# Side-chain changes at a nanobody interface with a Ruminobacter ATP-binding protein

The target is an ATP-binding protein from Ruminobacter: MQFEQNFTNEKDSIDKIHDFIEQHCIECSVDSAKTVKINICADEIISNIVHYSKAHLISVKVSCGSNAMVVISFTDDGIPFNPLLETKEVDTSMPPEERGIGGLGVFLVKKMMKEVSYSRESNTNIFTIAI

The starting binder is a 113-residue nanobody: DVQLVESGGGLVQPGGSLRLSCAASESIHSIRLLAWYRQGPGEQRELVAVITSRGLTLYADSVKGRFTISRDNAKNMVYLLMSNLRPEDTAVYYCNRGMYRPWGQGTQVTVSS

A model of the two together, with the target as the first chain:
Amino acid sequence: MQFEQNFTNEKDSIDKIHDFIEQHCIECSVDSAKTVKINICADEIISNIVHYSKAHLISVKVSCGSNAMVVISFTDDGIPFNPLLETKEVDTSMPPEERGIGGLGVFLVKKMMKEVSYSRESNTNIFTIAI
Amino acid sequence: DVQLVESGGGLVQPGGSLRLSCAASESIHSIRLLAWYRQGPGEQRELVAVITSRGLTLYADSVKGRFTISRDNAKNMVYLLMSNLRPEDTAVYYCNRGMYRPWGQGTQVTVSS
């Protein structure tokens, strides 16, 4: 099963994206632990898109099969930004919005997900997580 | 921005119980993710428990069945009820929002054998 929706970069879009992800995880019979992990990772990914890619549109795709594998893709129309290349240590003396990419949030994403990837295609960023 | 202050830590014997509290400076009603983390001596900070605004919870495997996270939106509080404590639960415990990383001072939990 696959579900896809476009969102604009507006104040309430983050909550709408979380609702979209949670609804379709429930419809795919994803257990609550995986659903919470996905939402934690989505917070970090959306925050990176909002702060660093300056996107106007965010597309979210939820894919799930009968084997309980869940793949979430975040596509945005912003400037190129690969948070996985920024693996430097967290500098906690700086405000969170001024820190480099790859802070505690990206480490959590890598720890919670089986697969994490980034690609840049057709002037869009594509960030994918699987659990 | 919401300030989160941890309290309720202390010295406890193995098998004992503690309830940690996290007081928010303003309404937590719309905060999607609230979590407890801990950092033991010489270790990196690790996620302990998460609760969503919809009441979904997540626990680290090491605490599953012993710890319970809850939230009280009316009091602007997040709690971590810790039961059957073990020496390896000794750590500074921190409360935080999912995507925000300014850490408070934390609250020390010490489980002495």
């Amino acid at each position: 099963m696959q579900f896809e929706q476009n969102f604009t970069n507006e104040k309430d879009s983050i909550d709408k994206i979380h609702d979209f992800i949670e609804q379709h995880c429930i419809e795919c019979s994803v257990d609550s632990a995986k659903t919470v992990k996905i939402n934690i990772c989505a917070d970090e990914i959306i925050s990176n898109i909002v702060h660093y890619s300056k996107a106007h549109l965010i597309s979210v795709k939820v894919s799930c099969g009968s084997n309980a594998m869940v793949v979430i893709s975040f596509t945005d129309d912003g400037i190129p930004f690969n948070p996985l290349l920024e693996t430097k240590e967290v500098d906690t003396s700086m405000p969170p919005e001024e820190r480099g990419i790859g802070g505690l949030g990206v480490f959590l994403v890598k720890k919670m997900m089986k697969e994490v990837s980034y690609s840049r295609e057709s002037n869009t960023n594509i960030f994918t997580i699987a659990i | 921005d919401v300030q989160l202050v941890e309290s309720g830590g202390g010295l406890v014997q193995p098998g004992g119980s503690l309830r940690l509290s996290c007081a928010a400076s303003e309404s937590i009603h719309s905060i999607r993710l609230l979590a407890w983390y801990r950092q033991g001596p010489g270790e990196q900070r690790e996620l302990v428990a998460v609760i969503t605004s919809r009441g979904l919870t997540l626990y680290a495997d090491s605490v599953k069945g012993r710890f319970t996270i809850s939230r009280d939106n009316a009091k602007n509080m997040v709690y971590l009820l810790m039961s059957n404590l073990r020496p390896e639960d000794t750590a500074v415990y921190y409360c935080n929002r999912g995507m925000y990383r300014p850490w408070g001072q934390g609250t020390q939990v010490t489980v002495s054998s």

The site is largely helical, with an acidic patch (target Asp15, Asp19 and Glu22) beside a hydrophobic one (target Val36 and Ile40). The nanobody meets it mainly through two of its three binding loops, CDR1 and CDR2. Numbering runs sequentially along each chain and follows no antibody scheme.

All structures and effects on binding are computational predictions, not measurements. Each round applies changes to the current lead, the best binder so far, and is judged against it.

## CDR1 and the hydrophobic face of CDR2

In round 1, Arg32Glu + Leu58Ile is expected to weaken binding. In the lead, Arg32 of CDR1 lies against target Asp15 and His18, and Leu58 of CDR2 against target Val36 and Lys37. The variant cannot be placed reliably. Repulsion between glutamate and Asp15 is plausible, but the two changes are not separated.

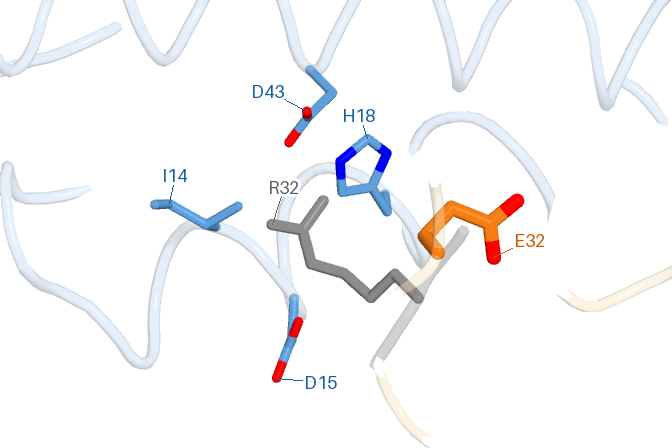
Arg32Glu near target Asp15 and His18, with the old side chain in gray, the new in orange and target residues in blue. Here and below, any dashes link polar atoms that lie close in one sampled model; a bond that most other predictions lack is treated as absent in the text.

What Leu33Met does in round 2 is leave predicted binding as it was. This CDR1 leucine touches target Ile40 and Asp43, whereas methionine keeps only Ile40. Preserving the hydrophobic contact appears sufficient, but the change is not carried forward.

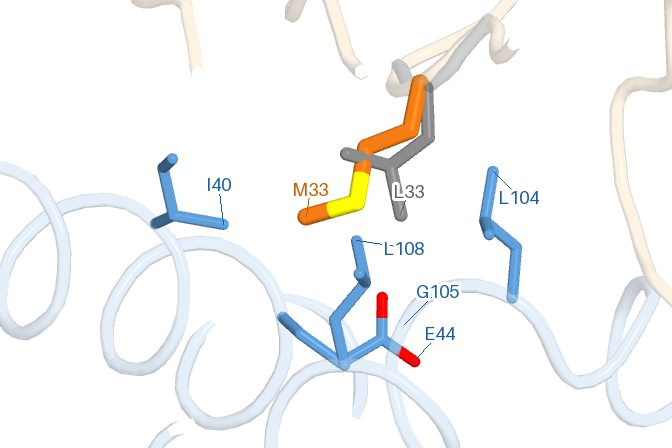
Leu33Met near target Ile40 and Glu44, with the old binder laid onto the new pose.

Round 3 assesses Arg32Ile + Leu58Pro, whose modelled binding is weaker than the lead's. No dependable pose remains. Isoleucine removes the positive charge beside target Asp15, and proline may distort the binder strand facing target Val36 and Lys37; either could be responsible.

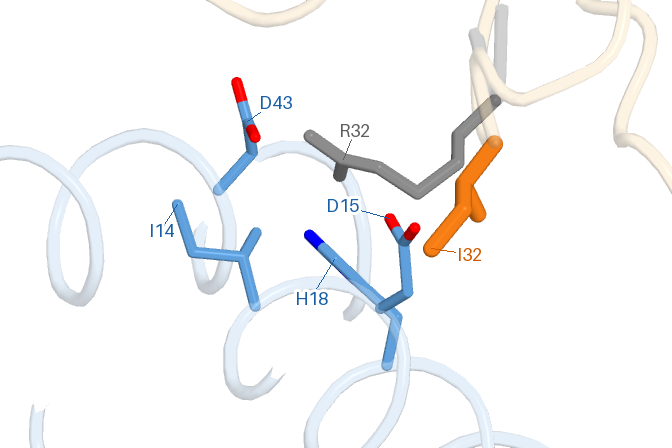
Arg32Ile with target Ile14, Asp15, His18 and Asp43.

In round 4, Arg32Asn + Thr52Trp is predicted to reduce binding. Thr52 of CDR2 rests on target Val36, where tryptophan may be too bulky, and asparagine lacks arginine's reach and charge. The variant's placement is too uncertain to confirm either explanation.

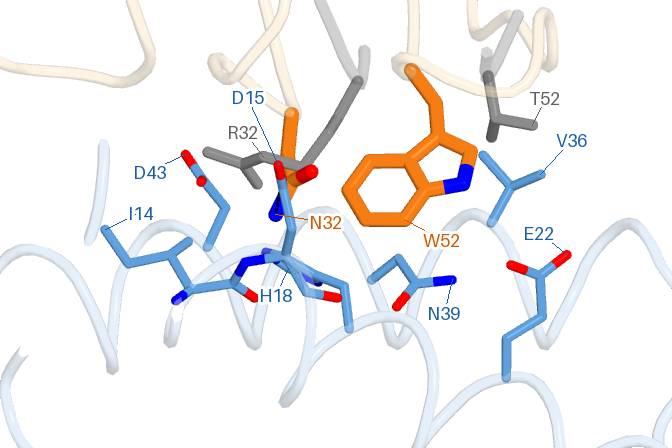
Arg32Asn + Thr52Trp with target Asp15, His18, Glu22 and Val36.

The computed effect of Val50Arg + Leu56Phe + Leu58Tyr, in round 5, is to weaken binding. The original CDR2 residues form an aliphatic surface over target Val36, Lys37 and Ile40. A charge and two aromatic rings may fit this patch poorly, and the variant finds no convincing position.

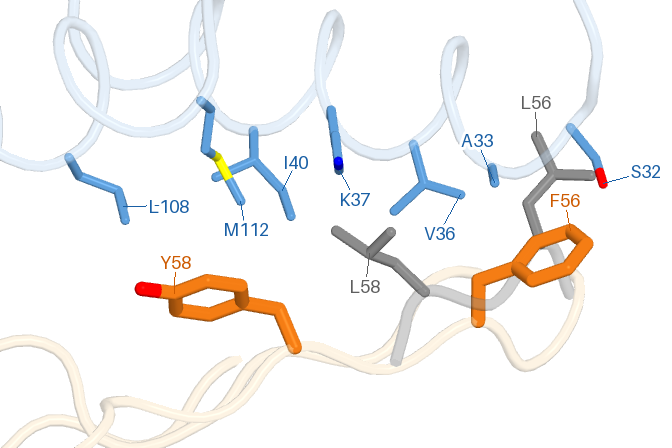
Leu56Phe + Leu58Tyr with target Ala33, Val36, Lys37 and Ile40.

For Arg32Asp + Leu56Thr + Met99His, in round 6, predicted binding falls below the lead's. The complex is again poorly defined. Aspartate may repel target Asp15, and threonine offers target Val36 less hydrophobic surface. Met99 of CDR3 only grazes target Glu44, so its part is unclear.

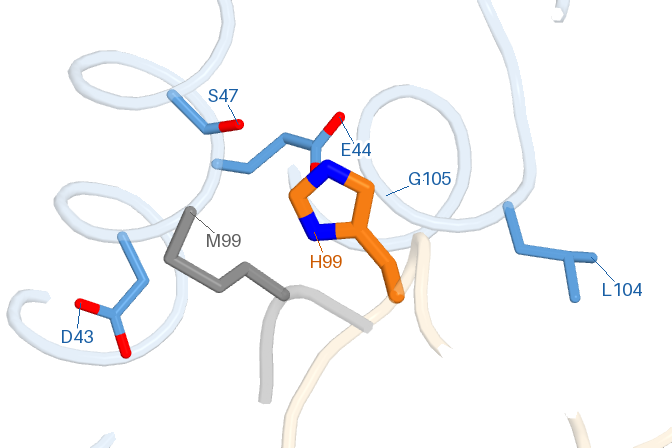
Met99His near target Asp43 and Glu44, with the variant laid onto the earlier pose.

## The CDR2 turn and the acidic patch

In round 7, Arg54Asp is expected to weaken binding. Arg54 forms salt bridges with target Asp19 and Glu22, and the variant has no reliable pose. This isolated charge reversal probably turns attraction into repulsion.

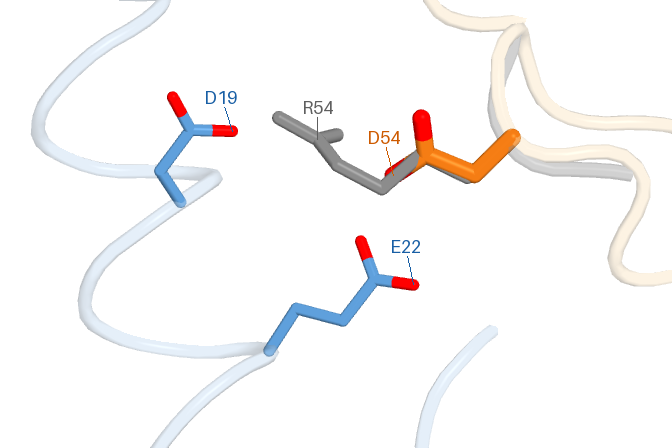
Arg54Asp near target Asp19 and Glu22, with the variant laid onto the earlier pose.

What Gly55Asp + Leu56Ala does in round 8 is leave modelled binding about level. Position 55 makes no stable contact in either form, and alanine only brushes target Val36, against which leucine rested. The binder shifts, bringing its Met99 onto target Glu44 and its Tyr100 onto target Ser47 and His51, perhaps in compensation. The starting design remains the lead.

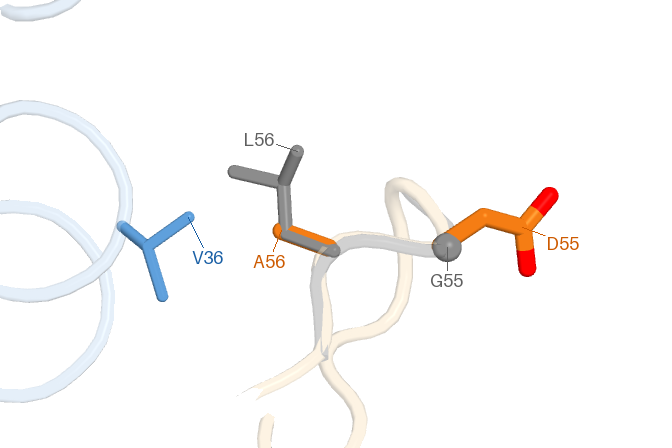
Gly55Asp + Leu56Ala with target Val36, the old binder laid onto the new pose.

Round 9 assesses Ser53Lys, whose predicted binding is stronger, making it the current lead. Neither serine nor lysine holds a steady contact here, so direct interactions do not explain the gain. The pose moves, and binder Leu56 and Met99 gain contacts with target Thr35 and Leu108, respectively. Extra positive charge near the acidic patch may also help.

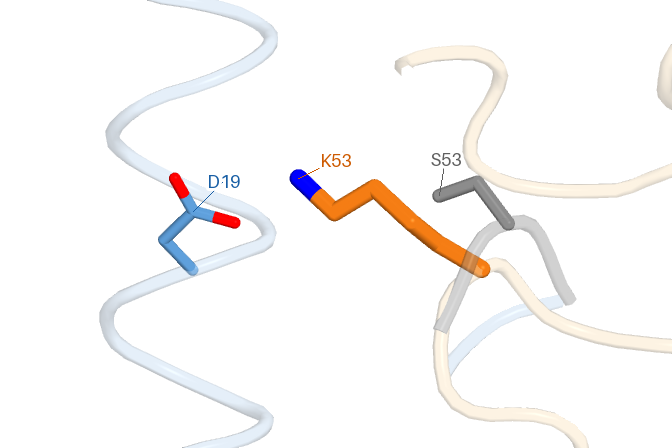
Ser53Lys with target Asp19.

In round 10, Arg54Met + Gly55Asp is expected to improve binding, and both changes are kept. Methionine gives up the salt bridge to target Glu22 but lies against that residue and Ile26, while Asp55 has no steady partner. Binder Thr52 gains a hydrogen bond to Glu22, and Leu56 trades target Val36 for Glu22 and Ile26. With Lys53 next door, position 54 apparently can exchange its charge for nonpolar packing, although Asp55 may contribute indirectly.

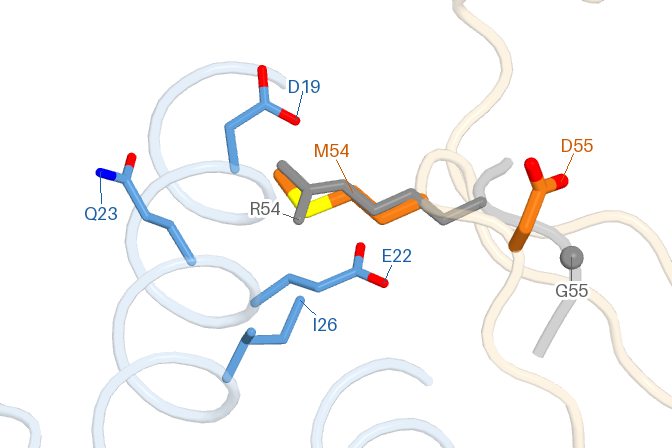
Arg54Met + Gly55Asp with target Asp19, Glu22, Gln23 and Ile26.

## Around target Ile40 and Glu22

The predicted effect of Leu33Phe, in round 11, is to reduce binding. Leucine contacts target Asn39, Ile40 and Asp43, and phenylalanine loses Asn39. Binder Tyr100 gains target His51, but Arg32 loses a salt bridge to target Asp43, and the Thr52 hydrogen bond and Leu56 contact with target Glu22 disappear. In this setting, the larger ring seems to unsettle neighbouring interactions.

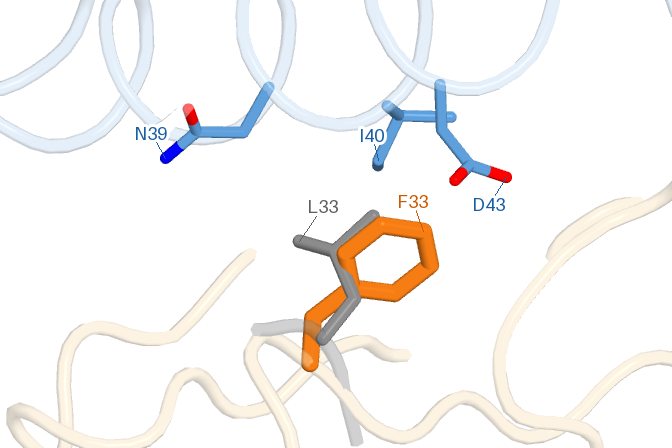
Leu33Phe with target Asn39, Ile40 and Asp43.

For Leu33Phe + Leu56Ser + Gly98Leu, in round 12, computed binding is far stronger, and the variant becomes the current lead. Phe33 sits against target Asn39 and Ile40, and Leu98 of CDR3 also reaches Ile40, where glycine had no lasting contact. Ser56 keeps target Thr35 and replaces leucine's packing against Glu22 and Ile26 with a hydrogen bond to Glu22.

The pose shifts, adding a hydrogen bond between the backbones of binder Thr57 and target Ala33, while binder Arg32 loses one to target His18. Because Leu33Phe alone is unfavourable, the gain presumably depends on one or both accompanying changes, whose shares cannot be separated.

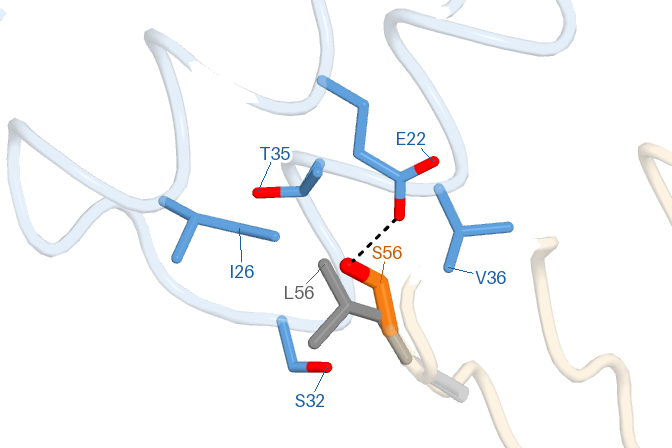
Leu56Ser with target Glu22, Ile26 and Thr35.

## Charged positions across the loops

In round 13, Arg32Lys + Lys53Asp + Ser56Asp is expected to weaken binding greatly. In the current lead, Arg32 and Lys53 form salt bridges with target Asp15 and Asp19, respectively, and Ser56 bonds to target Glu22. No trustworthy pose survives. Two new carboxylates facing the acidic patch are a likely cause, though shortening residue 32 may also matter.

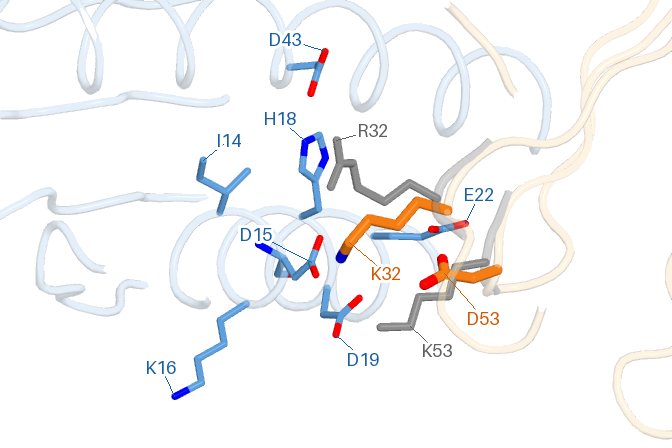
Arg32Lys + Lys53Asp near target Asp15, His18 and Asp19, with the variant laid onto the earlier pose.

What Arg101Glu does in round 14 is leave predicted binding essentially unchanged, and it is not kept. This CDR3 arginine only skims target Glu98, as the glutamate does target Glu97. Charge reversal seems tolerable at so marginal a contact.

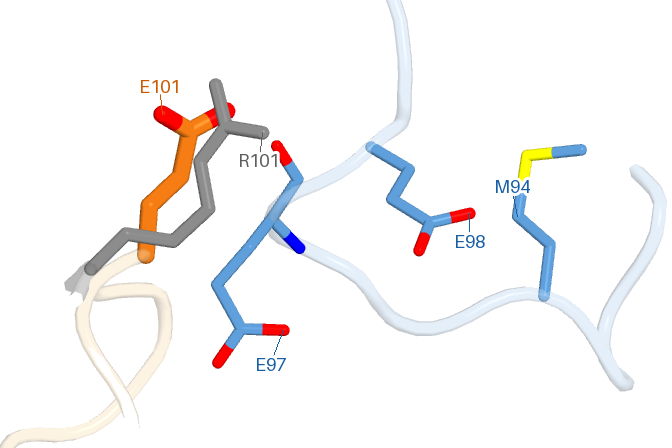
Arg101Glu with target Met94, Glu97 and Glu98.

## The CDR2 strand and its neighbours

Round 15 assesses Ser56Asp + Leu58Val + Met99Asn, whose modelled binding is far weaker than the lead's. Residue 56 loses its hydrogen bond to target Glu22 and moves onto Val36. Residue 58 keeps target Val36 but exchanges Ala33 and Lys37 for Ile40, and residue 99, previously peripheral, hydrogen-bonds to target Asp43. The shifted binder also loses the links from its Thr52 and Lys53 to the acidic patch, which suggests that Asp56 is repelled from it.

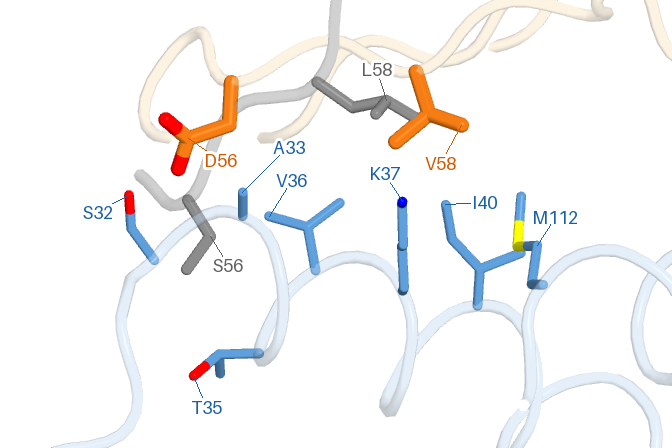
Ser56Asp + Leu58Val with target Ala33, Thr35, Val36, Lys37 and Ile40.

In round 16, Ser56Asn is expected to leave binding as it is. Asparagine preserves the hydrogen bond to target Glu22 and the contact with Thr35, and adds a bond to target Ser32 without evident benefit. Either neutral donor appears to suit this position, and the lead retains serine.

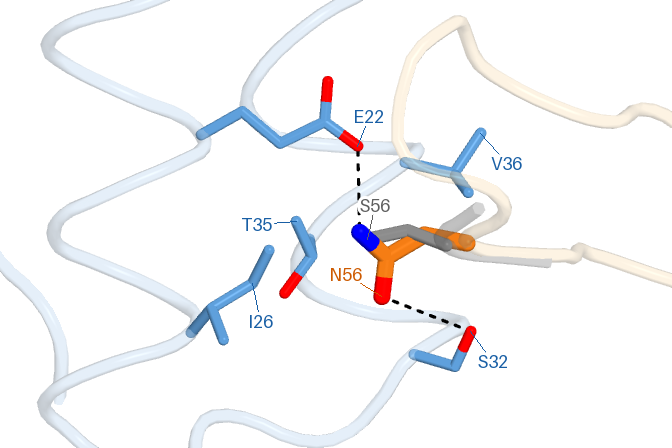
Ser56Asn with target Glu22, Ser32 and Thr35.

The predicted effect of Phe33Leu + Met54Asn + Thr57Leu, in round 17, is to reduce binding sharply. Leu33 keeps target Ile40 but not Asn39. Asn54 loses methionine's contacts with target Asp19, Glu22, Gln23 and Ile26, and Leu57 loses the backbone hydrogen bonds to target Ser32 and Ala33. As the pose moves, binder Thr52, Lys53 and Ser56 all lose their bonds to the acidic patch. Much of CDR2 thus seems to disengage, though no single change can be blamed.

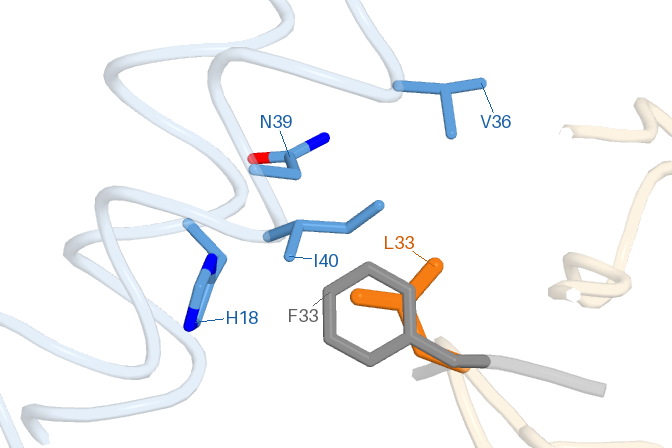
Phe33Leu with target His18, Val36, Asn39 and Ile40.

## The interface as a whole

The best design is the round 12 lead, Leu33Phe + Ser53Lys + Arg54Met + Gly55Asp + Leu56Ser + Gly98Leu. Its interface is confidently modelled, and its predicted binding is far stronger than that of the starting nanobody.

Its sequence is: DVQLVESGGGLVQPGGSLRLSCAASESIHSIRFLAWYRQGPGEQRELVAVITKMDSTLYADSVKGRFTISRDNAKNMVYLLMSNLRPEDTAVYYCNRLMYRPWGQGTQVTVSS

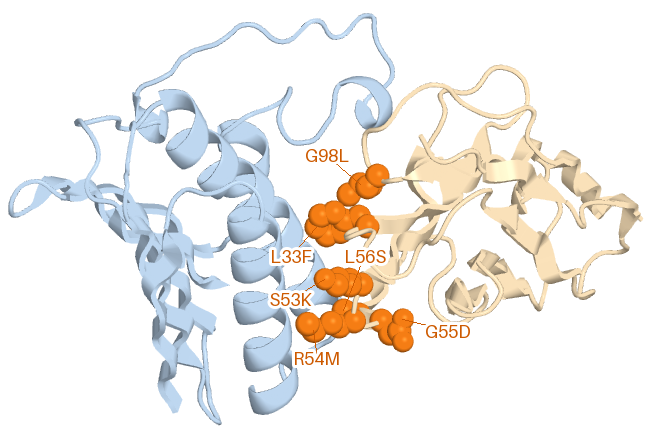
The final complex, with the target in pale blue, the binder in pale orange and side chains that differ from the start as orange spheres.

The predictions favour a binder that holds both patches at once, chiefly through CDR2. Toward the acidic patch, they favour positive side chains at binder positions 32 and 53, paired with target Asp15 and Asp19. Target Glu22 is best met by neutral hydrogen-bond donors: threonine at 52 and serine or asparagine at 56. A long nonpolar methionine at 54 extends this contact to target Ile26.

Over target Val36 and Ile40, the favoured binder surface is hydrophobic, comprising Phe33, Val50, Leu58 and Leu98, with phenylalanine supported only in combination with Ser56 and Leu98. Binder Thr57 secures the adjoining strand through backbone hydrogen bonds, and framework Trp103 rests against target Glu97.

The predictions disfavour aspartate at binder position 54 and, on the evidence of combined changes only, acidic residues at 32, 53 and 56. Similarly grouped evidence argues against replacing Arg32 or introducing bulk, charge or proline into the hydrophobic face of CDR2. Acidic side chains appear tolerated at 55 and 101, where they have little or no contact with the target.